Substitutions in an antibody Fv directed at a Streptomyces nuclear transport factor 2 family protein

Target sequence: MNDLLDLRRLVETYALAVDRKDRDLLGEVFTPDARLVVHRADGTVGRERTSAQERAQILDELAAFRHTFHLVGNHLADVDGSTATGVVYCLAHHYDADPRGSVDLVIPVRYEDDYVRTADGWRIAARTVHLLWHERRTYPAAGT

Starting antibody: VH: EVQLLESGGGLVQPGGSLRLSCAASGFYFSSYYMNWVRQAPGKGLEWVSSISQRSNLIYYADSVKGRFTISRDNSKNTLYLQMNSLRAEDTAVYYCAGYEPLFEIIVWGQGTTVTVSS VL: DIQMTQSPSSLSASVGDRVTITCRSSQRVGRDLNWYQQKPGKAPKLLIFVAKKLQSGVPSRFRGSGSETDFTLTISGLQPEDSATYYCQQTYSRRWTFGGGTKVEIK

This is the structural model for those sequences.
Amino acid sequence: MNDLLDLRRLVETYALAVDRKDRDLLGEVFTPDARLVVHRADGTVGRERTSAQERAQILDELAAFRHTFHLVGNHLADVDGSTATGVVYCLAHHYDADPRGSVDLVIPVRYEDDYVRTADGWRIAARTVHLLWHERRTYPAAGT
Amino acid sequence: EVQLLESGGGLVQPGGSLRLSCAASGFYFSSYYMNWVRQAPGKGLEWVSSISQRSNLIYYADSVKGRFTISRDNSKNTLYLQMNSLRAEDTAVYYCAGYEPLFEIIVWGQGTTVTVSS
Amino acid sequence: DIQMTQSPSSLSASVGDRVTITCRSSQRVGRDLNWYQQKPGKAPKLLIFVAKKLQSGVPSRFRGSGSETDFTLTISGLQPEDSATYYCQQTYSRRWTFGGGTKVEIK
């Protein structure tokens, strides 16, 4: 019954799906033709995904890292009947390691979302991903 | 300074083998999908192979499948192409190219020449 | 594999002309399309990525447009140094494919 709480659960489910590389769960958070587009900090409109198959490419890209960690923070949502909009802050970590050491690529992200209520609950109908900046944290190999 | 530098090209007889290397510097090599692209004399660009960041997804063009092996060593920031059973049609300049999918960055090397002739 | 059909295969134009090169993919590739310039004996130089974004250091006379399956590279005010072969390339798939190239010559 609480739409704001349901929308919060929806955006957290996206984070779980991408960190688990769970294709089926990722598909459940979007409408079938939902648009997902990446905007870089310099305003470049980047890759656009408009099908479940295209959005699942994100999982392949993230699987290149040993771990990813999408921490959902602020979520401001406005509900208007069967539609809603939202702004989500996410801190995304992308960790990898090799014998020389490890790297953690940290990206503060802002999502701008459109949501629709379906018979099966709320779904993301459009998501704009703003990559705000990034930091690479590098660590030497243990024992050096 | 972002660089990819290929090496290992040369003259080889048909049926022979060569190993190409591509040394990366100035960027986080391990976050890049790596590719080999070749260009025969007077011809267009032809993709040869790709390898994911952790080497868990590897693809080959049909023309080289079974004869070429792509690999990478992230601790050495190096991409490799082992070319076996070489044929005259493998004669080309071979380019190393990297693609970083999160920021959509592409980098190219300078190329190394492979000549397969008797 | 995704076929990239590029046209024309060659063209000849004068300094100052507007030149248009087209690239069509056999299936949708969204915005995942690059344009390259290549001069003899040199590696390909990235001009445009994600269909429309100009690479840093590339003159503003180059413009990319299109999406999905139909893409265009436009050179407005052709310069002598623009004599080169131009290639499109899709990055939608891990199995990259390139157009056949367009050789641009200055009259």

The site comprised a strand and loop spanning target R40 to T50, a helix running from E54 to A64, and a neighboring sheet bearing D96, L105 and I107. Antibody residues are numbered sequentially along each chain. All structures, and all judgments of whether binding rose, fell or held, came from computation rather than measurement. Each design was built on, and compared with, the best so far, called the incumbent.

1. Heavy-chain E104D shortened a CDR-H3 glutamate that lay against target G46 and R47 and hydrogen-bonded to the R47 backbone. All told, the variant was predicted to bind far more weakly. No reliable pose emerged. Aspartate keeps the charge but is one methylene shorter, so reach probably mattered.

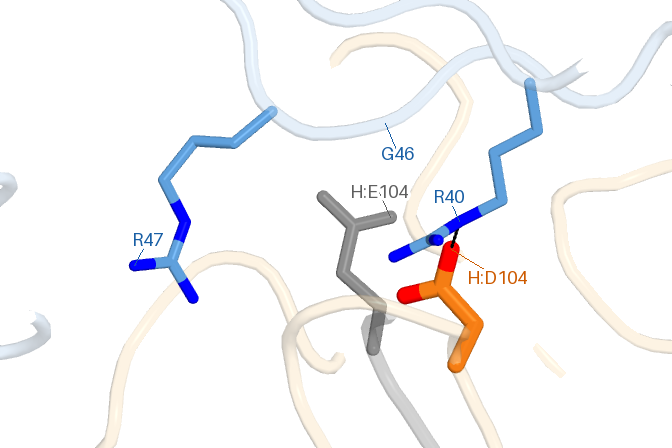
Heavy-chain E104D beside target R40, G46 and R47, with the old side chain gray, the new one orange and target residues blue. The close-ups each come from a single predicted structure, whose polar contacts are dashed; the description keeps to bonds found in a majority of the models.

2. Heavy-chain R54K replaced a CDR-H2 arginine that touched target A64 and formed a salt bridge with D96, close to the like-charged R66. According to the model, it likely diminished binding greatly. Lysine kept the A64 and D96 contacts, leaving no local explanation, although light-chain R31 and K53 lost hydrogen bonds to target residues 44 to 46.

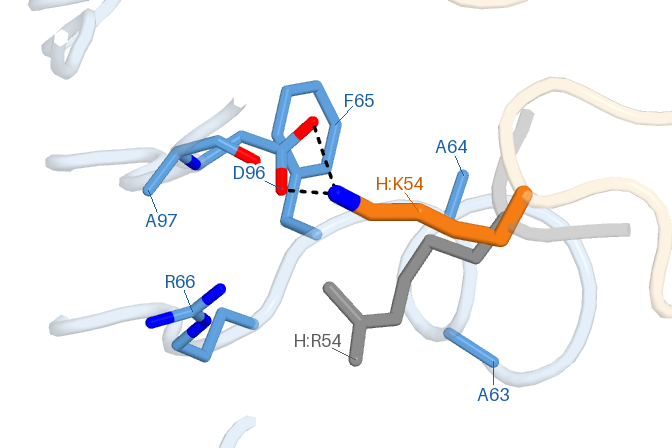
Heavy-chain R54K near target A64, R66 and D96.

3. Light-chain G30N+T91D changed a glycine without steady contacts and a threonine that grazed target R47. The mutant was classified as affinity-enhancing in the prediction and became the incumbent. Asparagine hydrogen-bonded to target E54 and the E48 backbone, while aspartate gained a salt bridge and a backbone hydrogen bond with R47. Both plausibly satisfied nearby polar groups, but their contributions could not be separated.

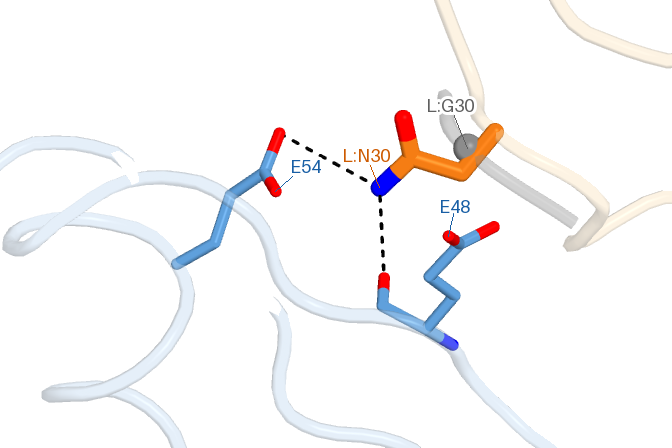
Light-chain G30N with target E48 and E54.

4. Heavy-chain R54K was tried on this new background, where the arginine touched only target A64. The computed verdict was favorable, and the substitution was carried forward. Lysine bridged to target D96 and hydrogen-bonded to the A64 backbone, and heavy-chain Q53 gained a bond to the target E61 backbone. Given design 2, the value of lysine apparently depended on how the rest of the interface sat.

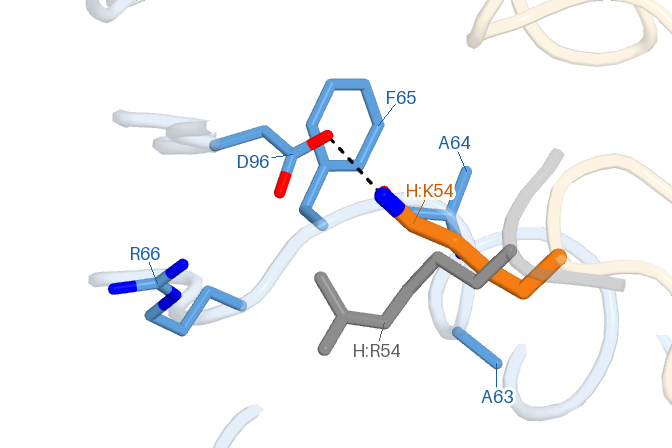
Heavy-chain R54K amid target A64, R66 and D96.

5. Light-chain R31I removed an arginine that paired with target E48 and hydrogen-bonded to the G46 backbone, though it lay near the positive R35. Overall, predicted binding was much weaker. Isoleucine merely brushed target V45, G46 and E48, and light-chain N30 and heavy-chain Q53 each lost a hydrogen bond. The arginine's polar contacts seemingly outweighed any repulsion.

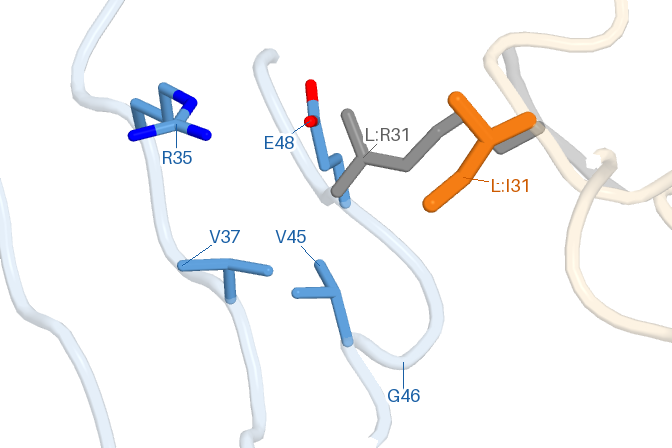
Light-chain R31I near target R35, G46 and E48.

6. Heavy-chain Y28F+F103V altered two aromatic residues. The tyrosine hydrogen-bonded to target D96 and rested against V103 and R136, while the phenylalanine nestled among L105, I107, L131 and H134. The model indicated that the pair likely diminished binding. Without its hydroxyl, position 28 lost target D96 and settled against F65 and V103. Valine gained a backbone bond to target R40 but kept only H134 of the original partners. Either change could have been responsible.

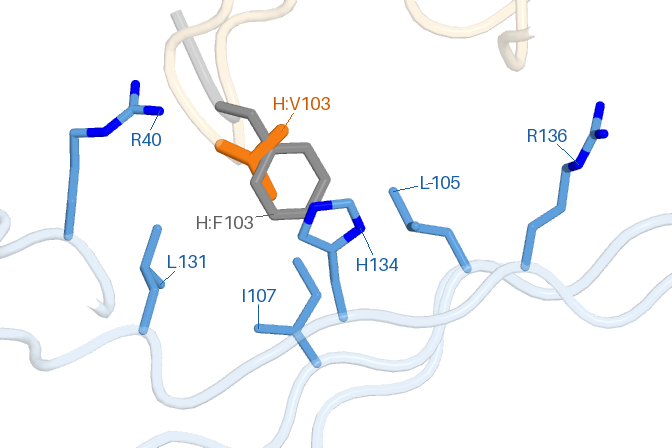
Heavy-chain F103V facing target L105, I107, L131 and H134.

7. Light-chain R94Y replaced a CDR-L3 arginine that had no persistent target contact. The mutant was classified as affinity-neutral by computation and was not kept. Tyrosine hydrogen-bonded to target D60, perhaps gaining little over the bonds both groups could make with water.

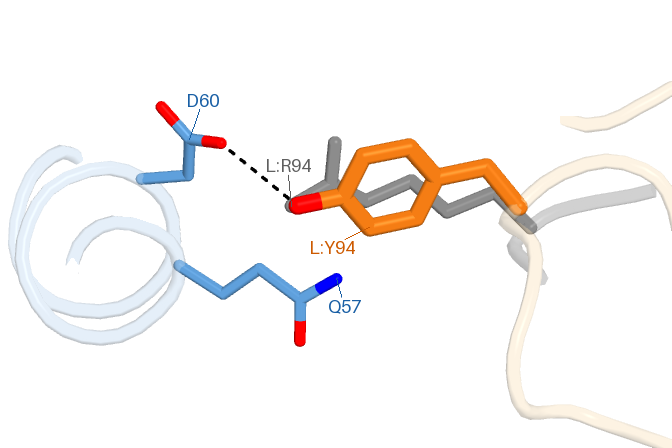
Light-chain R94Y near target Q57 and D60.

8. Heavy-chain F103K put lysine in place of the ring that contacted target L105, I107, L131 and H134. The predicted verdict was strongly unfavorable. Only the H134 contact survived. Like valine in design 6, lysine lost all three aliphatic partners, suggesting that this patch needed a large nonpolar group, and burying a charge there would be costly.

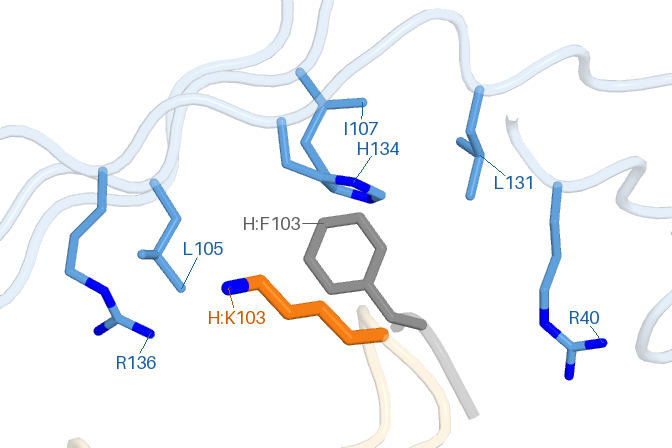
Heavy-chain F103K facing target L105, I107, L131 and H134.

9. Heavy-chain E104Y + light-chain N30H changed the glutamate, now engaging target R40, G46 and the R47 backbone, and the asparagine bonded to target E48 and E54. Taken together, they were predicted to weaken binding severely. The complex could not be placed with confidence. Design 1 made loss of the glutamate a plausible cause, though histidine may have contributed.

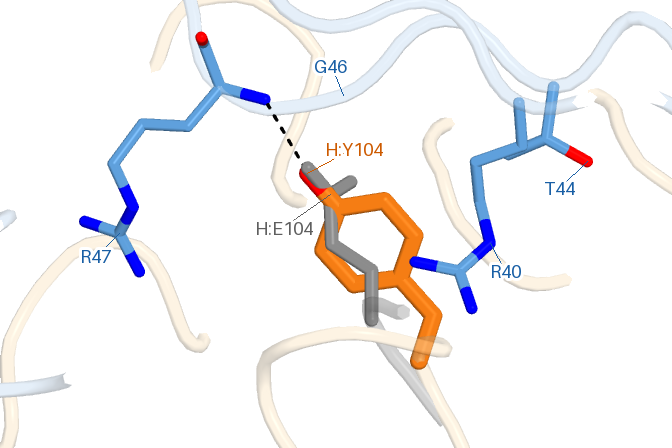
Heavy-chain E104Y beside target R40, G46 and R47.

10. Heavy-chain Y28R + light-chain N30K replaced the tyrosine contacting target D96, V103 and R136 and the asparagine bonded to target E48 and E54. By the model's account, binding likely fell sharply. Arginine paired with target D96 but lost the ring's packing. Lysine engaged target T50 and E54, while light-chain R28 lost those same partners. The new salt bridges thus seemed to displace existing contacts, and neither substitution could be blamed alone.

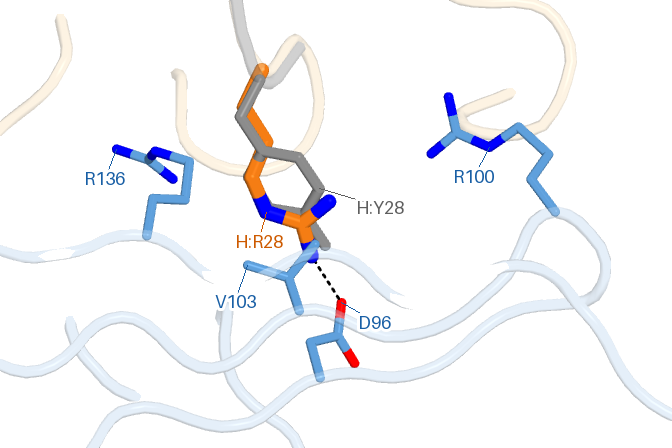
Heavy-chain Y28R near target D96, V103 and R136.

11. Heavy-chain Q53F + light-chain Y92A changed two residues facing the helix. The glutamine touched target A64 and bonded to the E61 backbone, and the tyrosine lay against and bonded to target E54. The prediction classed the mutant as strongly affinity-reducing. Phenylalanine spread over target E61, A63 and A64, while alanine scarcely reached R47 and Q57. The added nonpolar contact probably could not offset the lost hydrogen bonds and tyrosine packing.

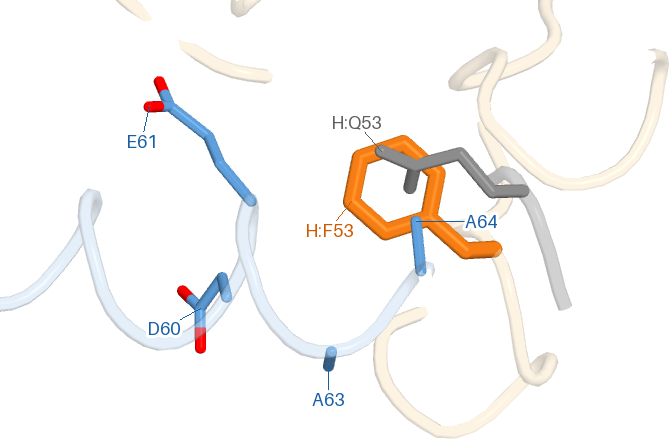
Heavy-chain Q53F along target E61, A63 and A64.

12. Light-chain K53N replaced a CDR-L2 lysine that paired with target D42 and both touched and hydrogen-bonded to T44. The modelled verdict was favorable, making this the incumbent. Asparagine stayed against target T44 and bonded to the V45 backbone. Heavy-chain F103 gained a backbone bond to target R40, and heavy-chain E104 moved its salt bridge from target R40 to R47. The shorter side chain may have let this stretch of the target seat better.

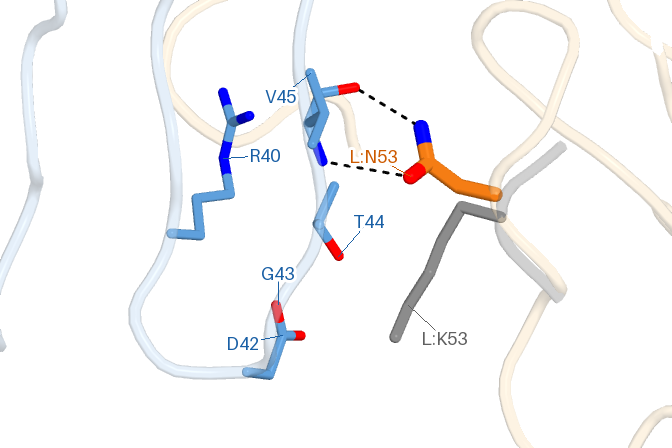
Light-chain K53N beside target D42, T44 and V45.

13. Light-chain Y92R replaced the tyrosine that leaned on and hydrogen-bonded to target E54. On balance, the variant was predicted to bind more weakly. Arginine formed a salt bridge with target E54, but light-chain R28 lost its own. As in design 10, two positive side chains appeared to compete for one carboxylate.

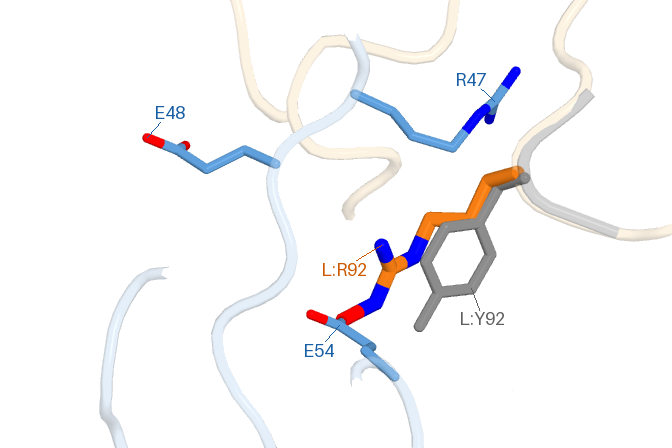
Light-chain Y92R near target R47, E48 and E54.

14. Light-chain D91Q neutralized the aspartate holding target R47 through a salt bridge and a backbone hydrogen bond. The model suggested little or no effect on binding, and the incumbent stood. Glutamine only skimmed target R47, which light-chain V50 now touched. Light-chain D32 and heavy-chain E104 also paired with that arginine, possibly making the aspartate redundant.

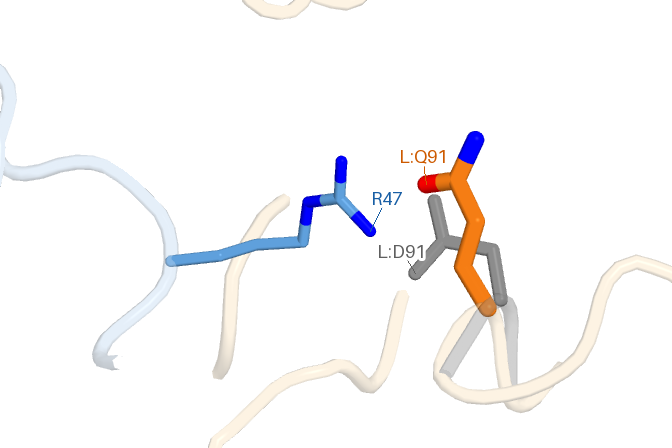
Light-chain D91Q beside target R47.

15. Light-chain R28V removed the arginine that hydrogen-bonded to target T50 and paired with E54. The mutant was classified as neutral in predicted affinity and was set aside. Valine made no lasting contact, but heavy-chain Y33 and L57 met target E61 and D60, respectively, which may have compensated.

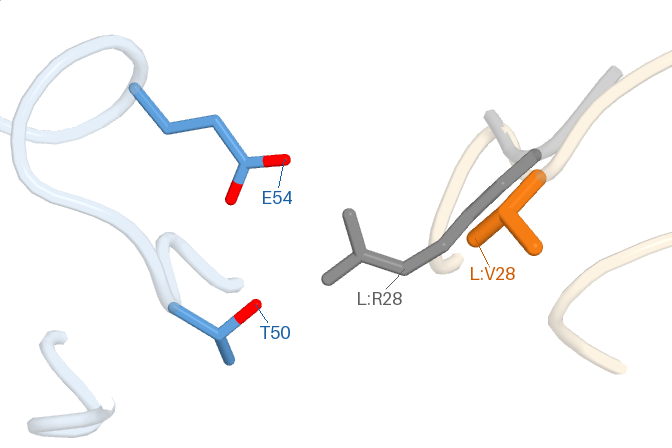
Light-chain R28V near target T50 and E54.

16. Light-chain V50A trimmed a valine resting on target G46. The computed verdict was neutral, and valine was retained. Alanine made only glancing contact with target V45 and G46, and the heavy-chain E104 salt bridge returned from target R47 to R40. The valine's packing apparently contributed little.

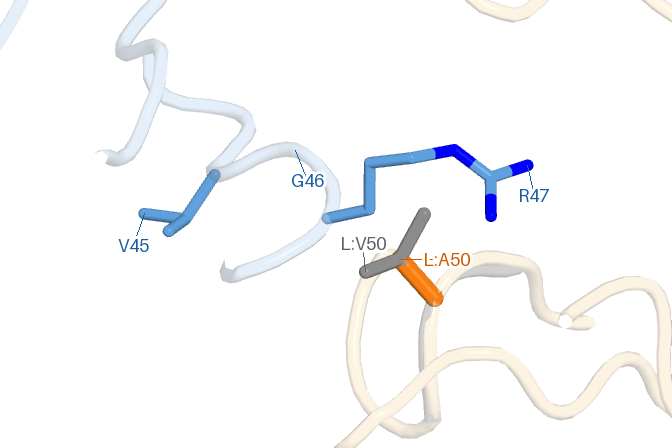
Light-chain V50A beside target V45, G46 and R47.

The best design overall was design 12, carrying heavy-chain R54K and light-chain G30N+K53N+T91D. It had a confidently modelled interface and was predicted to bind far more strongly than the starting antibody.

Final antibody: VH: EVQLLESGGGLVQPGGSLRLSCAASGFYFSSYYMNWVRQAPGKGLEWVSSISQKSNLIYYADSVKGRFTISRDNSKNTLYLQMNSLRAEDTAVYYCAGYEPLFEIIVWGQGTTVTVSS VL: DIQMTQSPSSLSASVGDRVTITCRSSQRVNRDLNWYQQKPGKAPKLLIFVAKNLQSGVPSRFRGSGSETDFTLTISGLQPEDSATYYCQQDYSRRWTFGGGTKVEIK

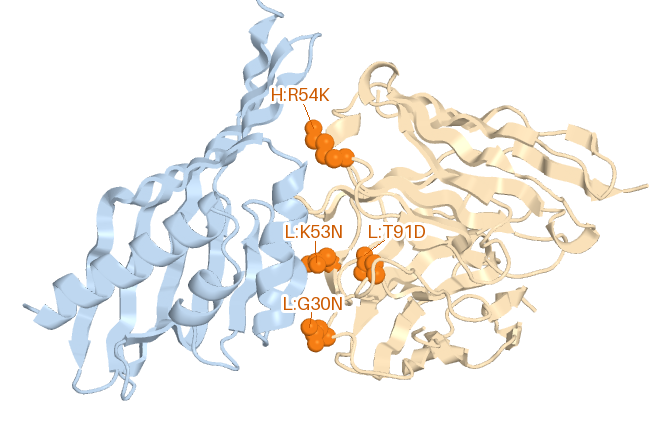
The final complex, with the target pale blue, the antibody pale orange and side chains differing from the start shown as orange spheres.

The predictions favored three anchors: a large nonpolar ring at heavy-chain 103 against target L105, I107, L131 and H134, a full-length glutamate at heavy-chain 104 beside target R47, and arginine at light-chain 31 for target G46 and E48. Around these they favored neutral hydrogen-bonding residues, namely light-chain N53 for the target V45 backbone and light-chain Y92 for target E54. Light-chain N30 and heavy-chain Y28 and Q53 also appeared worth keeping, although they were changed only in pairs. Lysine at heavy-chain 54 suited target D96 only once the light-chain G30N+T91D pair was present, and light-chain 28, 50, 91 and 94 tolerated the single substitutions tried. The predictions disfavored shortening the anchoring glutamate, charging the nonpolar patch, replacing light-chain R31 with a hydrophobic residue, and crowding further positive charge around target E54.